Client: My target is a bacterial chorismate mutase, possibly one domain of it: MLNLDDVRKSIDEIDSNLIQLLAKRYSICREVAHYKKTNGIPMMQPNRVEEVKGRCARMAEEQSLSGDFARQLYTLIINEACRIEDVIIDGE

My starting nanobody is: QVQLVETGGGLVQTGGSLRLSCKASGRTFEDLRMGWFRQAPGKERDFVAKILPIGGTTTYADSVKGRFTISRDNASNMVYLLMNNLKPEDTAVYYCAAAPSNIGMTKSDYSKLYWGQGTQVTVSS

Predicted structure:
């Protein structure tokens, strides 16, 4: 018999960890964007975006998650990363 | 090389609407940051809006937020600026601009950007 309060607590902890991992991912994106700006290196390109989405979809399927869901999730994650890079390239 | 051609300018009354179009040719369009700028007589060229190549994220100047919408169609190599609720202060020559993904769109970047010829927008009282 599931205890709903225990399950909710566990999900809340997982959600906290998900947010922390996203924050760390974007912190690295900021560091990389500064490096790219200084060194004249292009922002993430469409073919690299598809490579990341494909890899993450395969990892998701290995964990019995939907590959289509993973592609949609990483579309949101990468779009935000690109917005962060744009802010840094424009000097904001 | 990228060539940009703007169309859609003209004379409109206060409160009216216009849609500007920019056709891009040459280099791969999907790699370009695209934007719209405007220049009133005797003034510097000012940022209006930009749209990123990946994800289509948009940024607007404060003076046009909520009134103007930038969009892009990679299949046709087009960028659009839908201008609603136009005001006399929107009167300017509007320029389409393009940058590779590693080039910003700030004033220090202007010489590195590809520019169109401009299209006149005049908003009458």
């Amino acid at each position: 018999m599931l205890n709903l309060d225990d399950v909710r607590k566990s999900i809340d902890e997982i959600d906290s960890n998900l947010i922390q991992l996203l924050a760390k991912r974007y912190s690295i994106c900021r560091e990389v964007a500064h490096y790219k700006k200084t060194n004249g290196i292009p922002m993430m390109q469409p073919n690299r975006v598809e490579e990341v989405k494909g890899r993450c979809a395969r990892m998701a399927e290995e964990q019995s998650l939907s590959g289509d869901f993973a592609r949609q999730l990483y579309t949101l994650i990468i779009n935000e990363a690109c917005r962060i890079e744009d802010v840094i390239i424009d000097g904001e | 090389q990228v060539q940009l051609v703007e169309t859609g300018g003209g004379l409109v009354q206060t409160g009216g609407s216009l849609r500007l179009s920019c056709k891009a040719s040459g280099r791969t369009f999907e790699d370009l940051r695209m934007g719209w700028f405007r220049q009133a007589p005797g003034k510097e060229r000012d940022f209006v809006a930009k749209i990123l190549p990946i994800g289509g994220t948009t940024t607007y100047a404060d003076s046009v937020k909520g009134r103007f919408t930038i969009s892009r169609d990679n299949a046709s190599n087009m960028v659009y600026l839908l201008m609603n609720n136009l005001k006399p202060e929107d009167t300017a020559v509007y320029y389409c601009a393009a940058a590779p993904s590693n080039i910003g769109m700030t004033k220090s970047d202007y010489s590195k950007l590809y520019w169109g010829q401009g299209t006149q927008v005049t908003v009458s009282s």

How does it sit on the target?

Consultant: It has no reliably predicted placement. Every structure and outcome we discuss is computed, and none is an experimental measurement. Numbering runs sequentially along each chain, without an antibody scheme.

Client: Is the nanobody with p.Leu52Ile and p.Gly104Pro a stronger binder?

Consultant: Yes, it is predicted to be stronger, and becomes the current lead. A defined pose emerges, with Ile52 in CDR2 against target Cys82 and Asp86, and Pro104 in CDR3 against target Ile89. Branched isoleucine may fit that helix better while proline stiffens the loop, but neither substitution can take the credit alone.

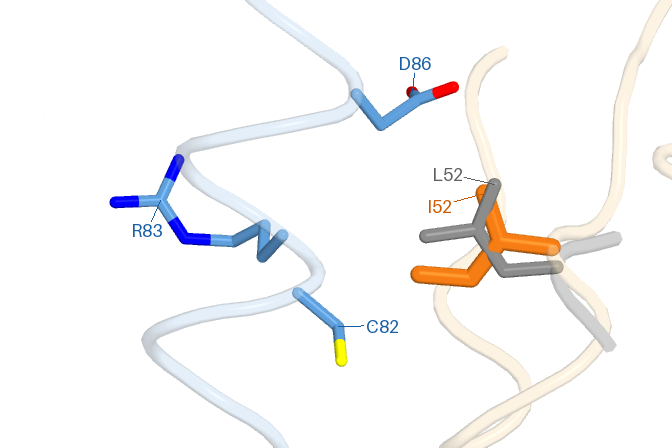
The p.Leu52Ile substitution beside target Cys82, Arg83 and Asp86, with the old side chain gray, the new one orange and target residues blue. In every panel, a dashed line is a polar contact in that particular model; the discussion ignores those that don't recur across predictions.

Client: Should I expect p.Asp31Ser, p.Thr57Tyr and p.Ile103Val to leave binding intact, or change it?

Consultant: Expect a change for the better, so all three carry forward. In CDR2, Tyr57 keeps threonine's contact with target Arg83 and also reaches Asn79, plausibly because its ring covers more of the helix. Ser31 in CDR1 grazes target Gln45 but no longer Pro46, while Val103 in CDR3 skims target Ile89 as isoleucine does.

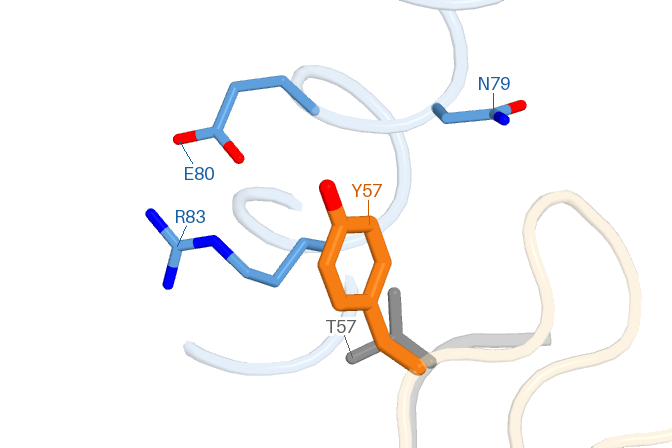
The p.Thr57Tyr substitution beside target Asn79, Glu80 and Arg83.

Client: In your view, is p.Gly55Leu with p.Ser101Tyr a gain or a loss?

Consultant: Seemingly a large loss in predicted binding, so the lead stays. There, Gly55 in CDR2 brushes target Asn79, and Ser101 in CDR3 hydrogen-bonds to the target's Met43 backbone and Gln45. The variant has no dependable pose; either bulky replacement might crowd a close approach.

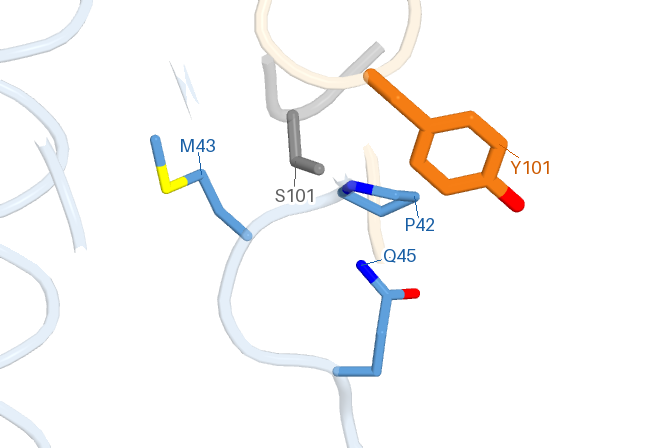
The p.Ser101Tyr substitution overlaid on the earlier pose, near target Pro42, Met43 and Gln45.

Client: Tell me if p.Thr106Leu with p.Ser108Pro compromises binding.

Consultant: It doesn't; it strengthens predicted binding, and this becomes the current lead. In CDR3, Leu106 retains threonine's packing against target Asp90 and adds a backbone hydrogen bond to it, although binder Asn102 loses its packing with target Ile41. Binder position 108 makes no lasting contact either way, so proline may act through loop shape.

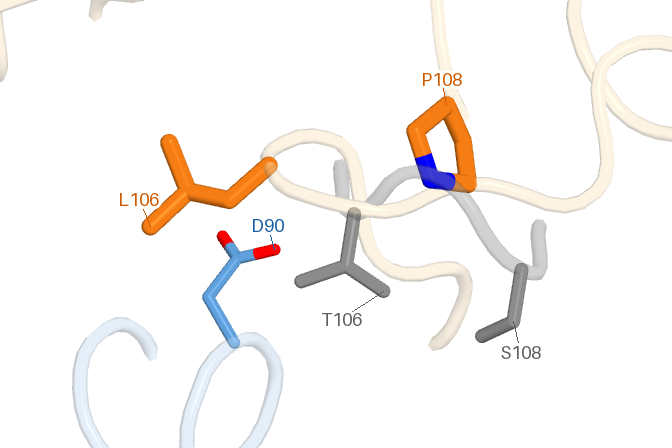
The p.Thr106Leu and p.Ser108Pro substitutions with target Asp90.

Client: Is the variant with p.Arg33Val and p.Ile54Met a stronger binder?

Consultant: No, it is modelled as weaker, and is dropped. Arg33 in CDR1 forms salt bridges with target Asp86 and Asp90 and leans on Ile89; valine merely grazes target Met43. In CDR2, Met54 keeps isoleucine's contacts with target Met44, Val49 and Cys82 but loses Gln45 and Pro46. Both lost charge pairing and reduced packing could matter.

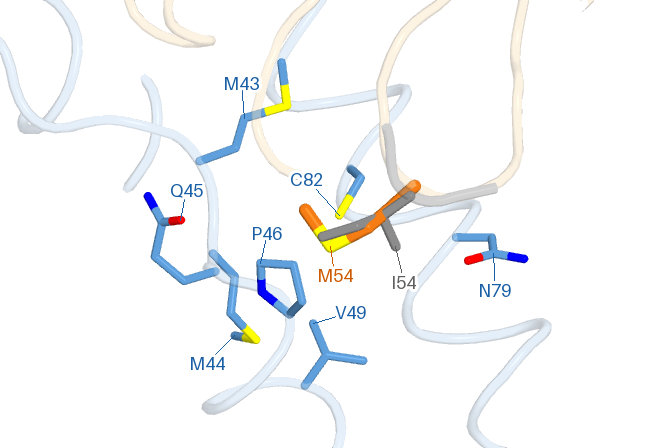
The p.Ile54Met substitution among target Met44, Gln45, Pro46, Val49 and Cys82.

Client: Would p.Arg33Glu with p.Ser101Tyr leave binding intact, or change it?

Consultant: Change it, much for the worse in the prediction, so neither is kept. The variant cannot be placed with confidence. Glutamate would face target Asp86 and Asp90 with repulsion in place of salt bridges, and tyrosine may again crowd the spot where serine bonds to target Met43.

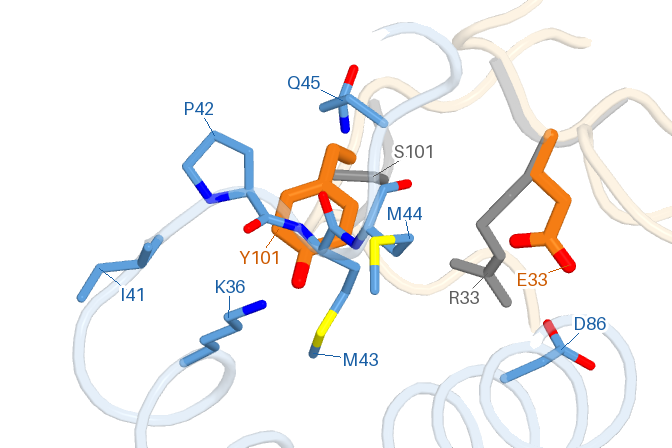
The p.Arg33Glu and p.Ser101Tyr substitutions overlaid on the earlier pose, near target Met43, Gln45 and Asp86.

Client: Is p.Ser31Met with p.Ile54Gly a gain or a loss?

Consultant: Seemingly a heavy loss in computed binding; the lead stands. Glycine removes the side chain nestled among target Met44, Gln45, Pro46, Val49 and Cys82. Binder Met31 now rests on target Pro46 and Val49, and the CDR2 backbone hydrogen-bonds to target Asn79, but these apparently cannot replace isoleucine's hydrophobic packing.

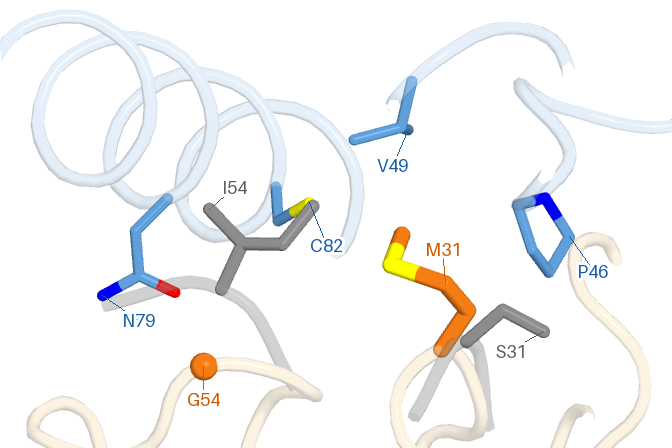
The p.Ile54Gly and p.Ser31Met substitutions near target Pro46, Val49, Asn79 and Cys82, with the old binder overlaid on the new pose.

Client: Tell me if p.Ile52Val with p.Leu106Asp compromises binding.

Consultant: Yes, predicted binding is badly compromised, and both are discarded. The shorter binder Val52 keeps target Asp86 but loses Cys82. Binder Asp106 gives up leucine's backbone bond to target Asp90 and puts a negative charge beside it, which probably repels.

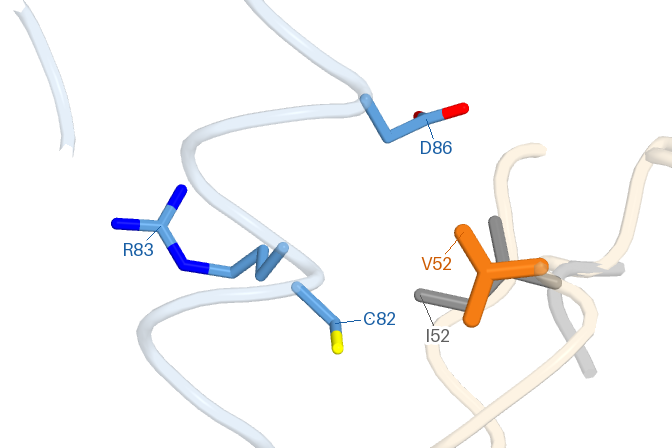
The p.Ile52Val substitution beside target Cys82, Arg83 and Asp86.

Client: Do p.Met105Arg and p.Lys107Arg make a stronger binder?

Consultant: No, a weaker one by prediction, so the lead is unchanged. In CDR3, Arg105 trades methionine's backbone bond to target Asp90 for a salt bridge and engages Ile89, but approaches positive target Lys37. Binder position 107, previously free, bonds to Asp90 through its backbone. Repulsion, plus losing binder Ser101's bond to target Met43, may outweigh these additions.

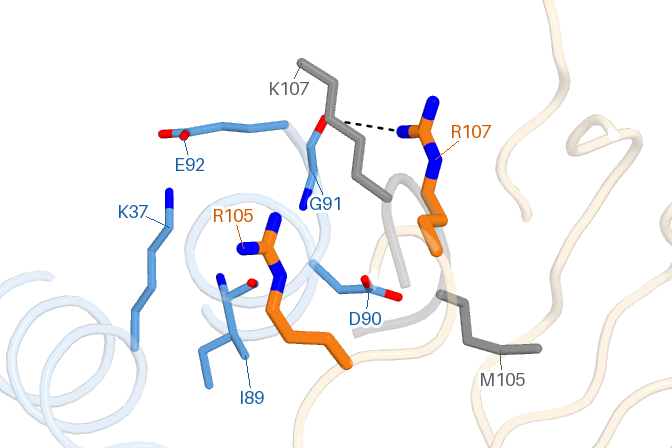
The p.Met105Arg and p.Lys107Arg substitutions near target Lys37, Ile89 and Asp90, with the old binder overlaid on the new pose.

Client: Should I expect p.Gly55His with p.Thr59Arg to change binding?

Consultant: Expect a sharp change for the worse; neither carries forward. In CDR2, His55 turns glycine's light touch on target Asn79 into packing, and Arg59 exchanges a faint contact with target Asp86 for a salt bridge to Glu92. Binder Pro104 leaves target Ile89, but the contacts do not readily explain so large a decline.

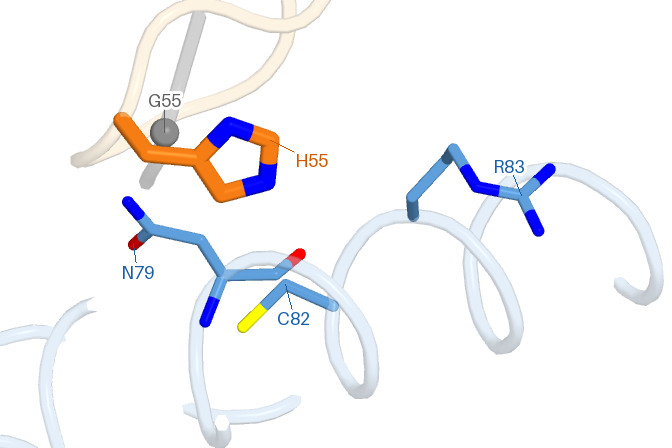
The p.Gly55His substitution beside target Asn79, Cys82 and Arg83.

Client: Would you call p.Arg33Ser with p.Ile52Leu a gain or a loss?

Consultant: Seemingly a major loss in modelled binding, so the lead holds. Binder Ser33 makes no stable contact, forfeiting arginine's salt bridges to target Asp86 and Asp90. Returning to leucine at binder position 52 keeps target Asp86 but loses Cys82, suggesting that side-chain shape matters as well as size.

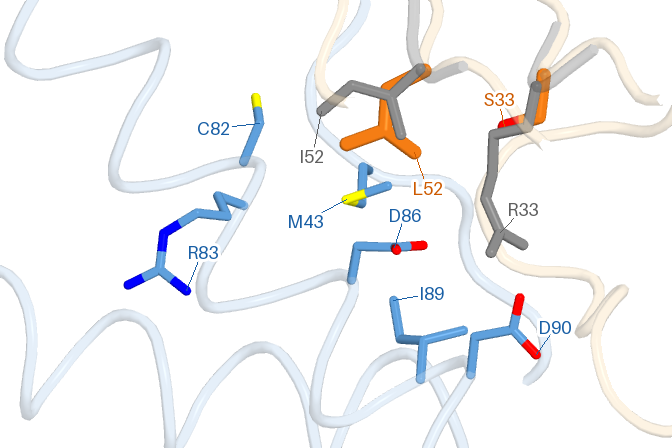
The p.Ile52Leu and p.Arg33Ser substitutions near target Cys82, Asp86, Ile89 and Asp90.

Client: Tell me if p.Arg33Trp with p.Lys50Asn compromises binding.

Consultant: Yes, severely, according to the prediction, and both are set aside. No trustworthy pose remains. In the lead, Arg33 and CDR2's Lys50 each pair with target Asp86 and Asp90, so two neutral replacements probably leave that acidic patch without partners.

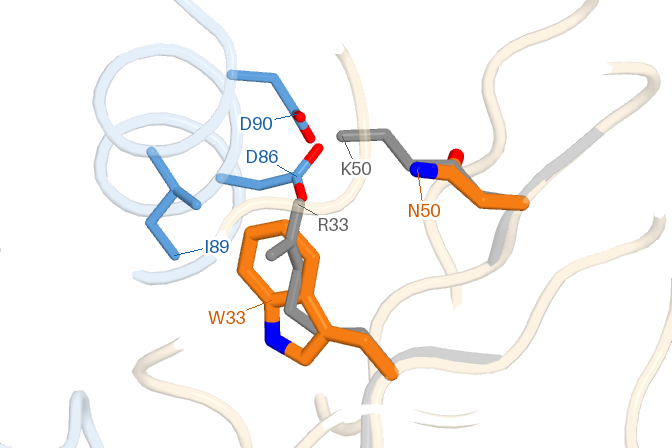
The p.Arg33Trp and p.Lys50Asn substitutions overlaid on the earlier pose, near target Asp86, Ile89 and Asp90.

Client: Is the variant with p.Ser101Asp and p.Met105Leu a stronger binder?

Consultant: No, it is predicted to bind about as well, and the lead stays. Binder Asp101 preserves serine's bond to the target's Met43 backbone and adds packing against Pro42. Binder Leu105 keeps the backbone bond to target Asp90, which needs no particular side chain. Binder Pro104 loses target Ile89 in this step too, so that contact appears dispensable here.

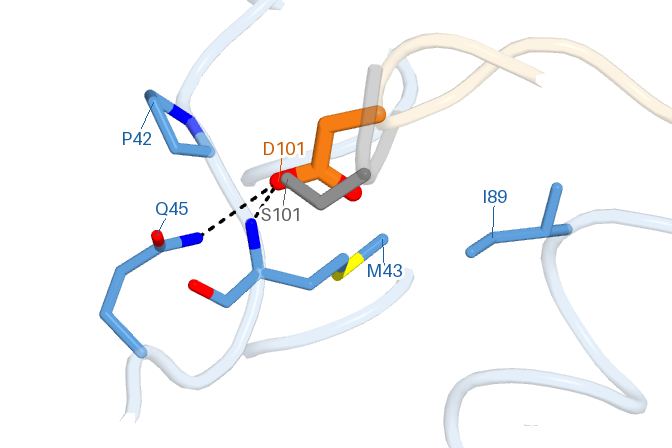
The p.Ser101Asp substitution beside target Pro42, Met43, Gln45 and Ile89.

Client: Would p.Ser31Val with p.Lys107Arg leave binding intact, or change it?

Consultant: Leave it intact, as modelled, without displacing the lead. Binder Val31 rests against target Pro46, which serine only brushes, and Arg107 grazes target Glu92 where lysine has no steady partner. Both positions seem peripheral.

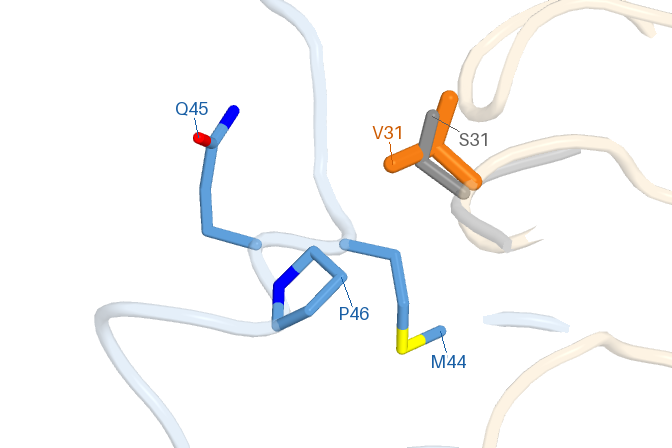
The p.Ser31Val substitution beside target Met44, Gln45 and Pro46.

Client: In your view, is p.Tyr57Val with p.Asn102Lys a gain or a loss?

Consultant: Seemingly a large loss in predicted binding; neither is retained. Binder Val57 still meets target Arg83, though valine offers less surface than tyrosine. In CDR3, Lys102 lies against target Gly40 without asparagine's hydrogen bond to its backbone. A short amide may suit that loop better, but this step cannot separate the effects.

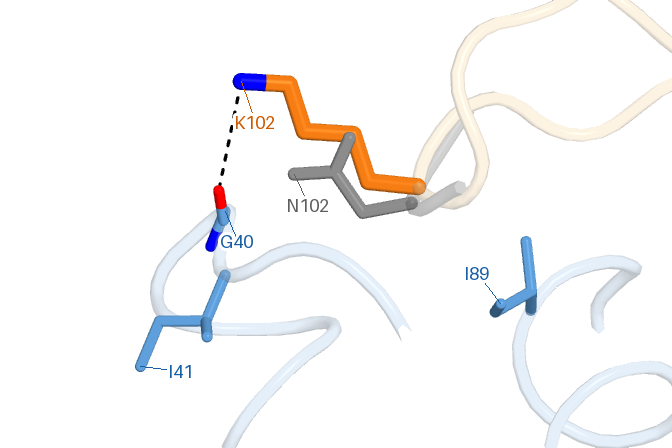
The p.Asn102Lys substitution beside target Gly40, Ile41 and Ile89.

Client: Tell me if p.Gly55Asp with p.Thr59Ile compromises binding.

Consultant: Yes, computed binding is greatly compromised, and the lead remains. Binder Asp55 loses glycine's slight contact with target Asn79, while Ile59, like threonine, hardly reaches target Asp86. These contacts explain little. Every step replacing binder Gly55 fares badly, hinting that the loop needs glycine's small size or flexibility, though each includes another substitution.

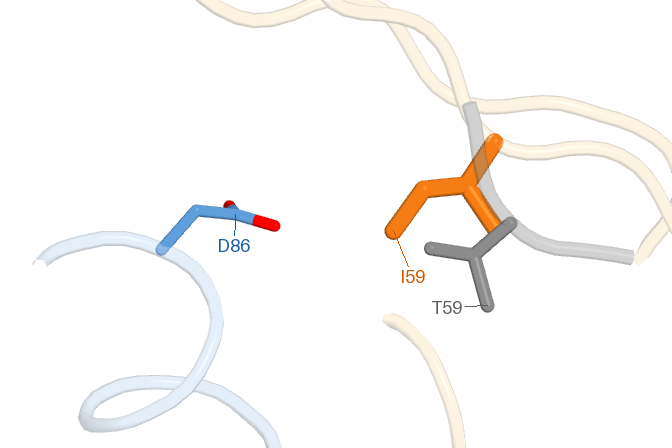
The p.Thr59Ile substitution beside target Asp86.

Client: Do p.Pro53Gly and p.Pro100Glu make a stronger binder?

Consultant: Yes, stronger by prediction, and this becomes the current lead. Neither position 53 in CDR2 nor 100 in CDR3 holds a target contact before or after. However, binder Asn102 gains packing against target Ile41 and Met43, so removing the prolines may let the loops settle more closely.

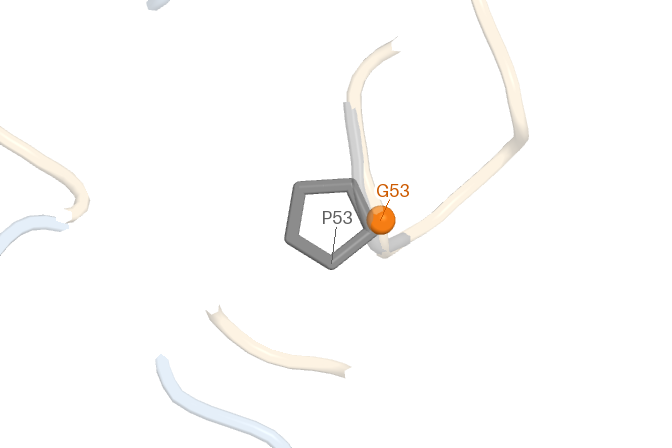
The p.Pro53Gly substitution, with no target residue near enough to draw.

Client: Which design is best overall?

Consultant: That last lead, predicted to bind far better than the start, with a confidently modelled interface: QVQLVETGGGLVQTGGSLRLSCKASGRTFESLRMGWFRQAPGKERDFVAKIIGIGGYTTYADSVKGRFTISRDNASNMVYLLMNNLKPEDTAVYYCAAAESNVPMLKPDYSKLYWGQGTQVTVSS

It carries p.Asp31Ser, p.Leu52Ile, p.Pro53Gly, p.Thr57Tyr, p.Pro100Glu, p.Ile103Val, p.Gly104Pro, p.Thr106Leu and p.Ser108Pro.

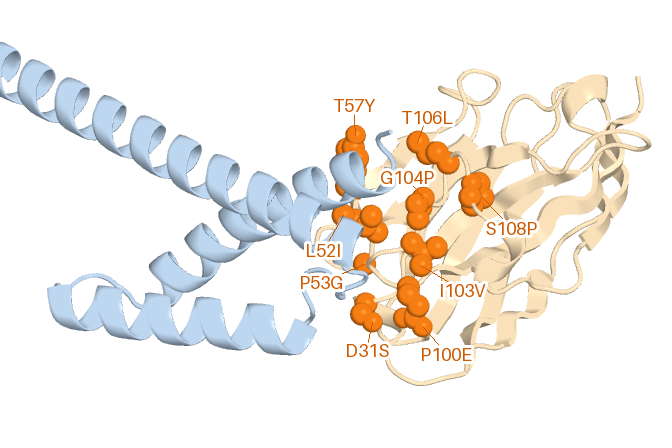
The final complex, with the target pale blue, the binder pale orange and side chains differing from the start as orange spheres.

Client: What does this target want from a binder?

Consultant: The predictions favor positive side chains, binder Arg33 and Lys50, facing target Asp86 and Asp90. They favor branched hydrophobic packing alongside: Ile52 against target Cys82 and Asp86, and Ile54 in the target patch around Met44, Pro46 and Val49. Binder Tyr57 supplies a broad ring against target Arg83, and Glu30 rests on target Pro46.

In CDR3, they favor compact polar residues at 101 and 102 to hydrogen-bond with the target backbone at Gly40, Ile41 and Met43. Binder Pro104 meets target Ile89, while the backbones of Met105 and Leu106 bond to target Asp90.

They disfavor removing the binder's charge at 33, shrinking 52 or 54, replacing Gly55, putting tyrosine at 101, or bringing like charges near target Asp90 or Lys37. Because substitutions come in groups, each of these preferences remains an inference.